# A helical minibinder against a Microcystis winged helix-turn-helix-like domain

A glutamine stands amid leucine, isoleucine and aromatic side chains on a helical face of the target, a LynD/TruD winged helix-turn-helix-like domain-containing protein from Microcystis. A 73-residue minibinder was varied against this face. All structures and outcomes described here were computed predictions, and none was measured in a laboratory.

Target sequence: MFNQLDWNPAYSIETLEPNTVFFLSERESICFQEPLYYRLVRLIDGQRNLDEIIDILQLEFLQNQEINPNNPNSFAVIINYSLAIQKAIFQLYKQGFLLEKKELLPSNLAILCHHLQVSQSQAFERLS

Starting binder sequence: DDDERELALSLMRKFARLARRLAKKYKRANGGDDEDDFIEHIAAEIADQFVEVYGDVVSTEEIRALAEDIVKD

Predicted starting complex, target first:
Amino acid sequence: MFNQLDWNPAYSIETLEPNTVFFLSERESICFQEPLYYRLVRLIDGQRNLDEIIDILQLEFLQNQEINPNNPNSFAVIINYSLAIQKAIFQLYKQGFLLEKKELLPSNLAILCHHLQVSQSQAFERLS
Amino acid sequence: DDDERELALSLMRKFARLARRLAKKYKRANGGDDEDDFIEHIAAEIADQFVEVYGDVVSTEEIRALAEDIVKD
């Protein structure tokens, strides 16, 4: 169902290493210092499905932390990181920064919807 | 709403599959009857986390059912 996610075009996204992400619009500017948000901004490019994004993050975590996935004592660490991935994706979607790809409007209409506080998905359904 | 609920269910199902696979590896490597108790404790903690994150859009009963899949053989 939710296999394709992409960024809300109403926002301009800026990053500063290592963990800083800005979502910038005419209506608001919001800053996060979240390692997963920083990584997700770079991974979610409209070409990857949700499974690919999650798998890439899990693989990167194992490699960067030098965790052997065959070591059963790594169970809790891997599980906790996987929970963090899910929370990040869900919160970004719930806050409106991340949308399902089918919900996206052309940038001008997305900016207008954001300015008027109208849901892009509802607007998309009415224009379709 | 319905779209938030659908995303929440999709994320939880993907997580449960991963957690179940890792729990099976843990049981094989540690080889004890007491490992089921540890895995049940972890599944309960996962359910608590899911309620905290998704509780507004998915019922506690549905969340518990998804978390129980982690302990299934």
């Amino acid at each position: 169902m939710f296999n394709q996610l992409d960024w809300n075009p109403a926002y301009s996204i800026e990053t500063l290493e290592p963990n800083t992400v800005f979502f910038l619009s005419e209506r608001e500017s919001i800053c996060f210092q979240e390692p997963l948000y920083y990584r997700l901004v770079r991974l979610i490019d409209g070409q990857r499905n949700l499974d690919e994004i999650i798998d890439i993050l899990q693989l990167e975590f194992l490699q960067n932390q030098e965790i052997n996935p065959n070591n059963p004592n790594s169970f809790a660490v891997i599980i906790n990181y996987s929970l963090a991935i899910q929370k990040a994706i869900f919160q970004l979607y719930k806050q409106g920064f991340l949308l399902e790809k089918k919900e996206l409007l052309p940038s001008n209409l997305a900016i207008l919807c954001h300015h008027l506080q109208v849901s892009q998905s509802q607007a998309f359904e009415r224009l379709s | 709403d319905d779209d938030e609920r659908e995303l929440a269910l999709s994320l939880m199902r993907k997580f449960a599959r991963l957690a179940r696979r890792l729990a099976k590896k843990y049981k094989r490597a540690n080889g004890g009857d007491d490992e089921d108790d540890f895995i049940e404790h972890i599944a309960a903690e996962i359910a608590d986390q899911f309620v905290e994150v998704y509780g507004d859009v998915v019922s506690t009963e549905e969340i518990r059912a998804l978390a129980e899949d982690i302990v299934k053989d």

In the starting model, the binder's first helix ran from target F2, F90 and Y93, past the glutamine, Q86, to target F75 and P72 at the far end. Its second helix lay alongside.

## The aromatic cluster and its neighbours

The interaction made by the first candidate, L7I with Y26A, was predicted to lose strength against the starting design. Binder L7 had rested against target F2, F90 and Y93; isoleucine exchanged the F90 contact for one with E100. Alanine only grazed target P72, which binder Y26 had covered. Reduced nonpolar contact at either end could explain the loss.

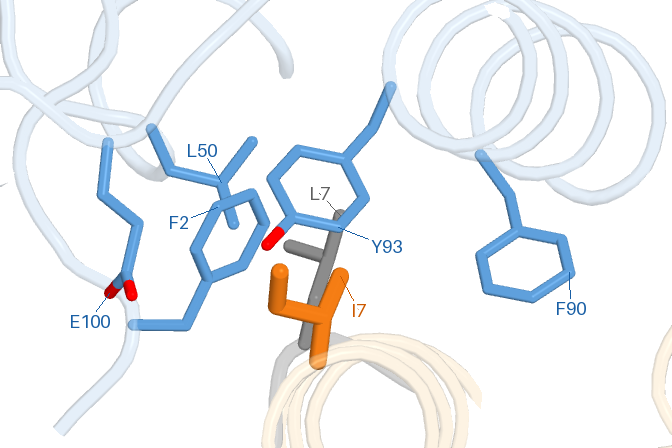
Binder L7I, with the old side chain in gray, the new one in orange, and target F2, L50, F90, Y93 and E100 in blue. Dashes in these pictures mark polar contacts in a single prediction; only those that persist from model to model count as bonds in the text.

The D3V and Y54E candidate showed poorer predicted binding. Valine removed a negative charge near target E103 and added contact with Y93. Glutamate, like the tyrosine before it, hydrogen-bonded to target Q86 and touched F90, but Q86 lost its backbone hydrogen bond with binder L11 and its contact with binder F15. A carboxylate may have suited this largely nonpolar neighbourhood poorly.

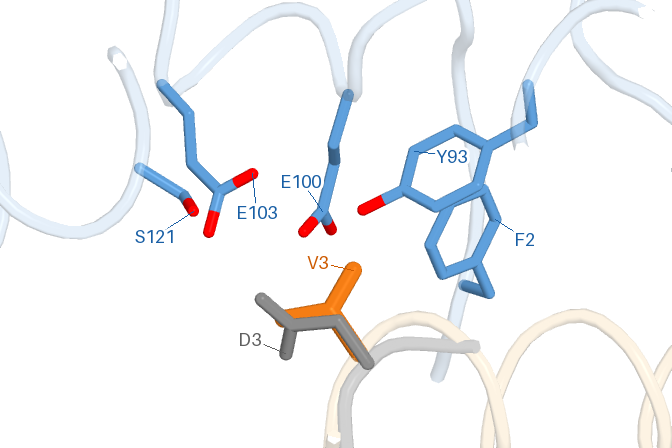
Binder D3V with target F2, Y93, E100 and E103.

Far weaker binding was computed for A8K with L11I. Binder A8 had sat against target F90, while L11 reached target L50, Q86, I89 and F90. The candidate could not be placed reliably, so its contacts were unknown. Lysine may have crowded the aromatic ring, or isoleucine's branch near the backbone may have fitted badly.

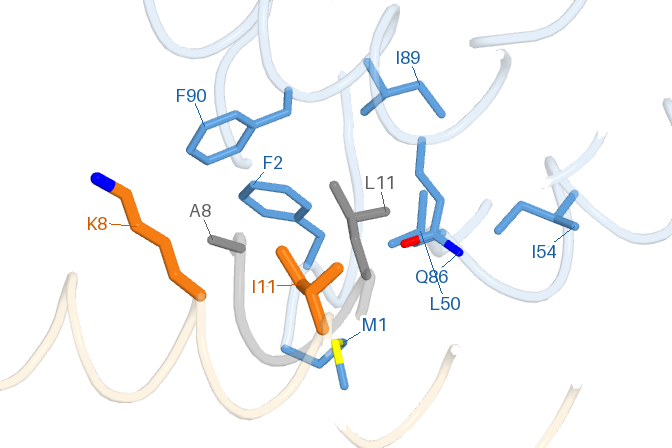
Binder L11I and A8K with target L50, Q86, I89 and F90.

Modelled binding after L7F and V53A was much weaker, and no dependable arrangement of the complex emerged. Phenylalanine may have been too bulky for leucine's place among the target's aromatic rings, while alanine shortened a side chain that had met target K87 and F90.

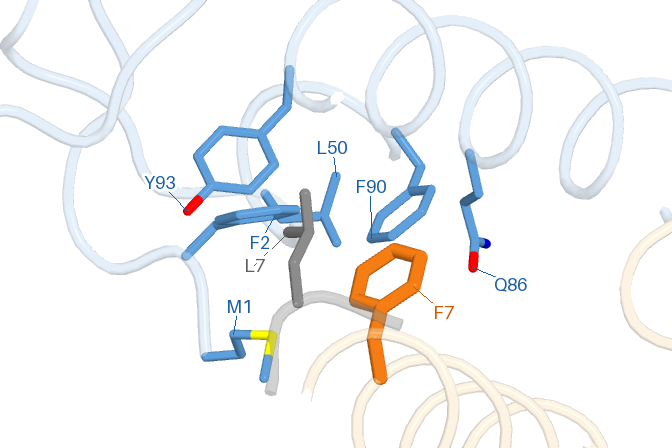
Binder L7F with target F2, L50, F90 and Y93.

The predicted outcome of L7I with Y26K was a large loss of engagement, leaving the binder's position uncertain. This candidate differed from the first only in having lysine instead of alanine at position 26, suggesting that a charged side chain near target P72 added to the cost. The starting design remained the best so far.

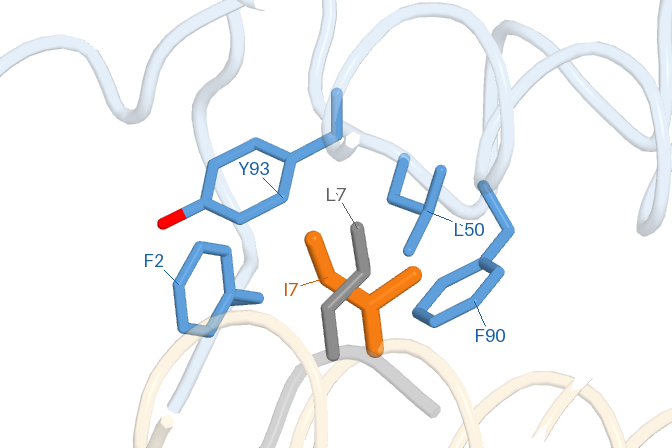
Binder L7I, laid onto the earlier design's pose, with target F2, L50, F90 and Y93.

## The second helix and the amino terminus

The interaction made by the D3G and I42Q candidate gained predicted strength over the starting design. Glycine only brushed target F2 and Y93, but it removed the aspartate near target E103, plausibly easing repulsion. Glutamine kept isoleucine's contact with target F75. Elsewhere, binder N30 reached target P72 and binder A23 left F75. Neither substitution was tested alone, and both were carried forward in the new best design so far.

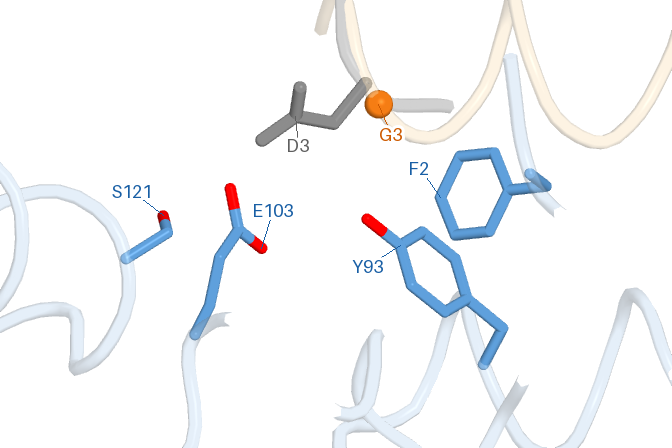
Binder D3G with target F2, Y93 and E103.

The Q49W and V53T candidate showed essentially unchanged binding in the model and was not retained. Tryptophan kept glutamine's contact with target L83 and extended to K87, while threonine, like valine, scarcely met target F90. Binder L7 gained contact with target I89, but binder L11 lost its backbone hydrogen bond to Q86, so gains and losses may have cancelled.

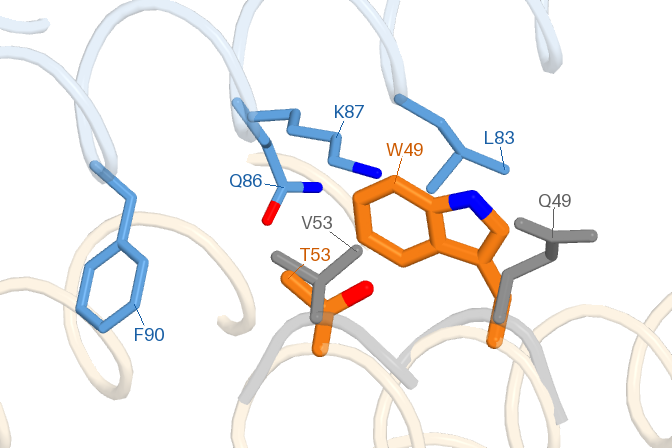
Binder Q49W and V53T with target L83, Q86, K87 and F90.

## The early turns of the first helix

Much weaker binding was computed for E4L with L11N. Leucine at position 4 preserved glutamate's contacts with target F90, Y93 and K94. Asparagine at 11 added a hydrogen bond to the backbone of target Q86 but gave up L50 and I89, and binder Y54 lost its hydrogen bond to Q86. The new polar contact apparently could not replace leucine's hydrophobic packing.

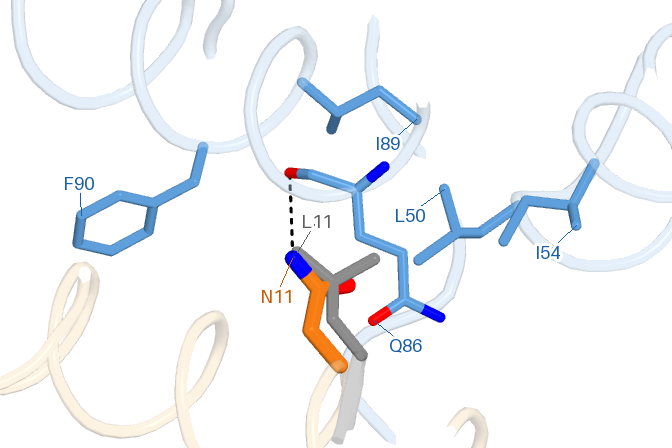
Binder L11N with target L50, Q86, I89 and F90.

Binding after E4M and E6I was expected to be about the same as for the best design so far, which was kept. Methionine met target F90, Y93 and K94, and isoleucine met target F2, just as the glutamates had. Making these positions hydrophobic brought no evident benefit, perhaps because they were partly exposed to solvent.

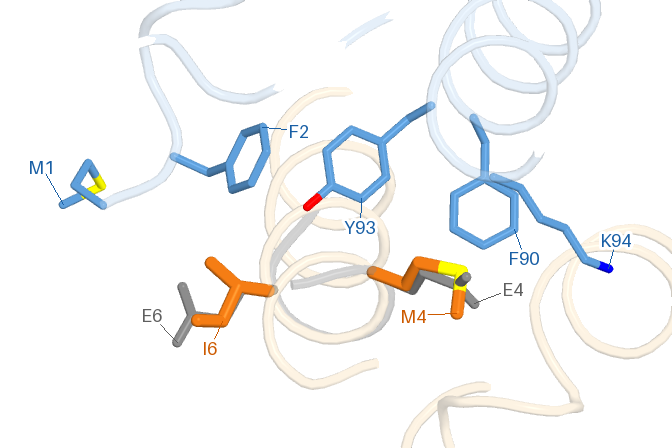
Binder E4M and E6I with target F2, F90, Y93 and K94.

## Along the target helix from F75 to K94

The predicted outcome of F38W with Q42M was no appreciable change in engagement. Tryptophan made no lasting contact where phenylalanine had met target F75, and position 42 shifted from target F75 to I79. Binder K25 and Y26 took up contact with F75 as binder I39 left it, and binder N30 lost target P72. The packing seemed merely redistributed, and neither substitution was kept.

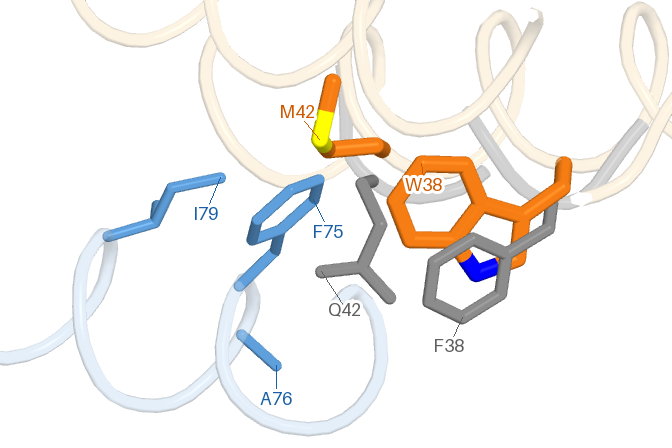
Binder Q42M and F38W with target F75, A76 and I79.

The interaction made by the E4D and I39M candidate roughly kept the modelled strength of the best design so far, without replacing it. The shorter aspartate only skimmed target F90, Y93 and K94, while methionine preserved isoleucine's contact with target F75. Close packing at binder position 4 therefore appeared dispensable.

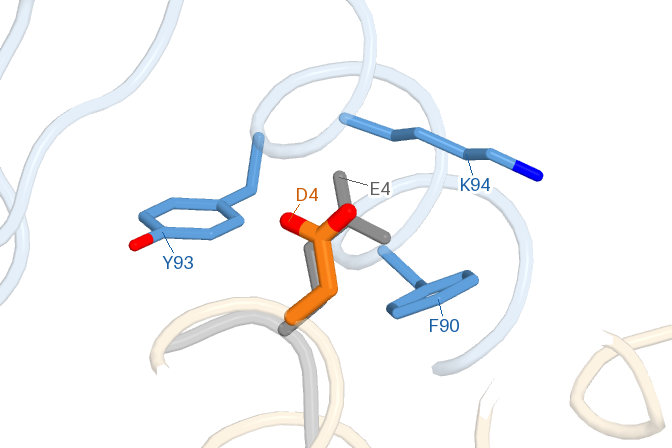
Binder E4D with target F90, Y93 and K94.

The L11S and A19W candidate showed poorer computed binding. Serine stayed against target Q86 but lost L50 and I89, whereas tryptophan settled against target F75 and I79, which alanine had hardly reached. Binder K14 and R17 gained salt bridges to target D55 and D51, respectively. However, binder A8 left target F90, binder I39 left F75, and binder Y54 lost its hydrogen bond to Q86. As with asparagine, a small polar residue at position 11 was the likelier liability.

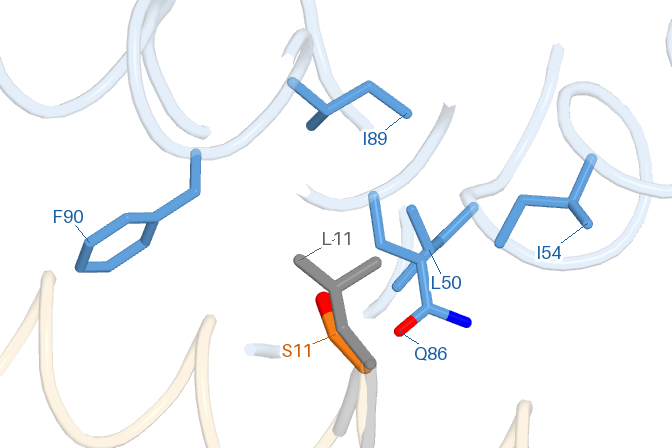
Binder L11S with target L50, Q86, I89 and F90.

## The target loop around P72

Essentially unaltered binding was computed for E6F with Y26I. Phenylalanine touched target F2 as glutamate had. Isoleucine extended the tyrosine's contact with target P72 to N70 and F75, and binder N30 hydrogen-bonded to the backbone of N70, although binder L22 lost target I79. The candidate was not carried forward.

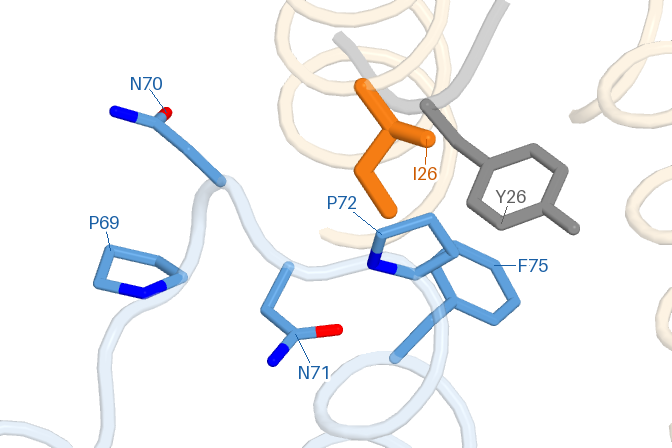
Binder Y26I with target N70, N71, P72 and F75.

Predicted binding after Y26I and A29F was about the same, leaving the best design so far in place. Isoleucine again met target N70, P72 and F75, while phenylalanine exchanged alanine's contact with P72 for N70. Binder E6 also reached target M1. The contacts did not explain why broader coverage of this loop brought no gain.

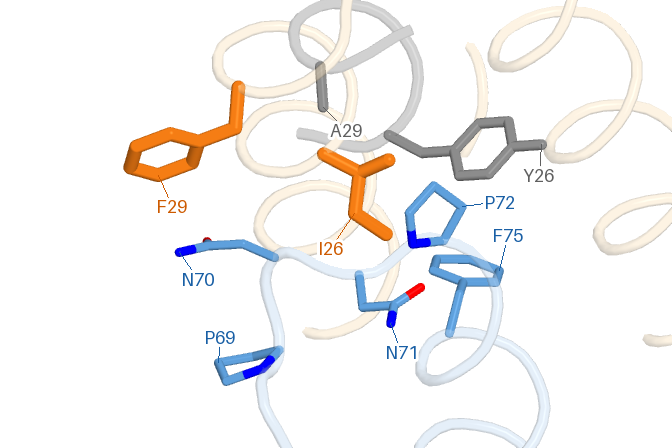
Binder Y26I and A29F with target P69, N70, P72 and F75.

## The first helix around target Q86

The outcome of L7E with M12I was a large predicted loss of engagement, with no trustworthy placement of the binder. Binder M12 had made only glancing contact with target Q86, whereas L7 had lain among target F2, F90 and Y93. Burying a charge among those rings was the more probable cause, though an effect of isoleucine could not be excluded.

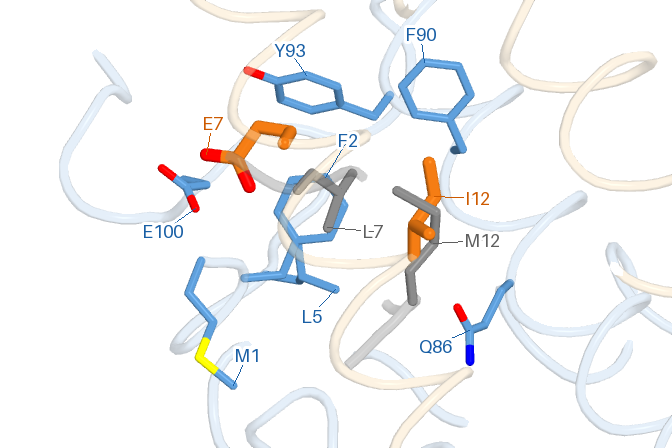
Binder L7E and M12I with target F2, Q86, F90 and Y93.

The interaction made by the E6R and F15L candidate was predicted to gain strength over the best design so far. Arginine kept the contact with target F2 and formed a salt bridge with E100, despite lying near the positive target K102. Leucine retained phenylalanine's contacts with target I79, S82, L83 and Q86. Binder L7 and L18 gained target I89 and I79, respectively, and binder K14 paired with target D55. The new charge pairing, a closer fit around the smaller leucine, or both may have helped. Both substitutions were carried forward.

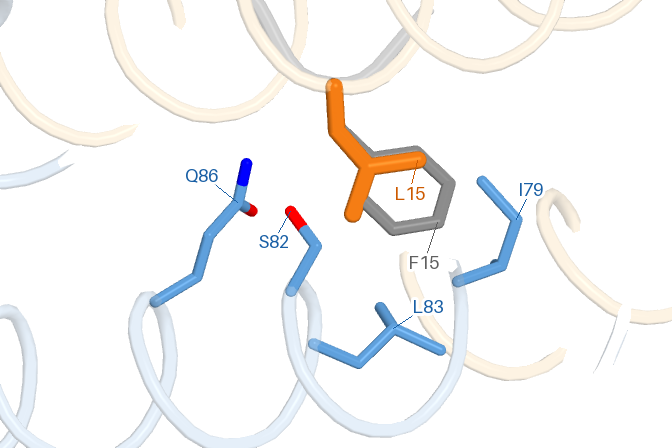
Binder F15L with target I79, S82, L83 and Q86.

The E4D and L15P candidate showed poorer predicted binding than this new design. Aspartate drew away from target F90, Y93 and K94, and proline kept target L83 and Q86 but lost I79 and S82. Binder L11 gained target F90 but lost its backbone hydrogen bond to Q86. Because E4D had been tolerated earlier, suspicion fell on proline, which lacks the amide hydrogen needed within a helix.

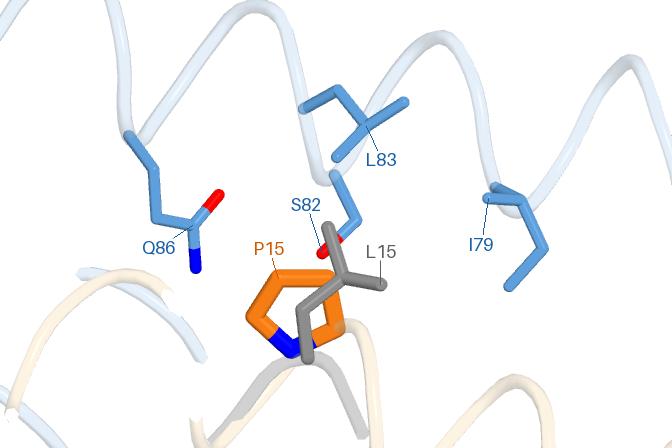
Binder L15P with target I79, S82, L83 and Q86.

## The interface as a whole

The best design overall carried D3G, E6R, F15L and I42Q. It was predicted to bind far better than the starting design, with a confidently modelled interface.

Final binder sequence: DDGERRLALSLMRKLARLARRLAKKYKRANGGDDEDDFIEHQAAEIADQFVEVYGDVVSTEEIRALAEDIVKD

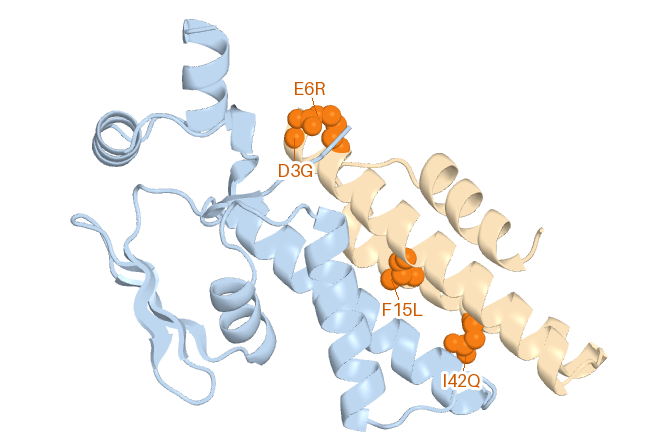
The whole final complex, with the target in pale blue, the binder in pale orange and side chains that differ from the start as orange spheres.

The predictions favored a row of binder leucines: L7 among target F2, F90 and Y93, L11 against target L50, Q86 and I89, and L15 over target I79, S82 and L83. Hydrogen bonds from binder Y54 and the L11 backbone served target Q86, and the small binder A8 fitted against F90. Binder L22, Y26, F38 and I39 covered the region around target P72 and F75, where rearranged packing brought no gain. At the rim, the favored design had no acid at position 3 and placed positive R6 and K14 opposite target E100 and D55, while position 4 tolerated varied side chains.

Because substitutions came in pairs, preferences at single positions remained inferences. With that reservation, the predictions favored avoiding isoleucine, phenylalanine or glutamate at binder position 7, isoleucine or small polar residues at 11, lysine at 8 or 26, glutamate at 54, and proline at 15.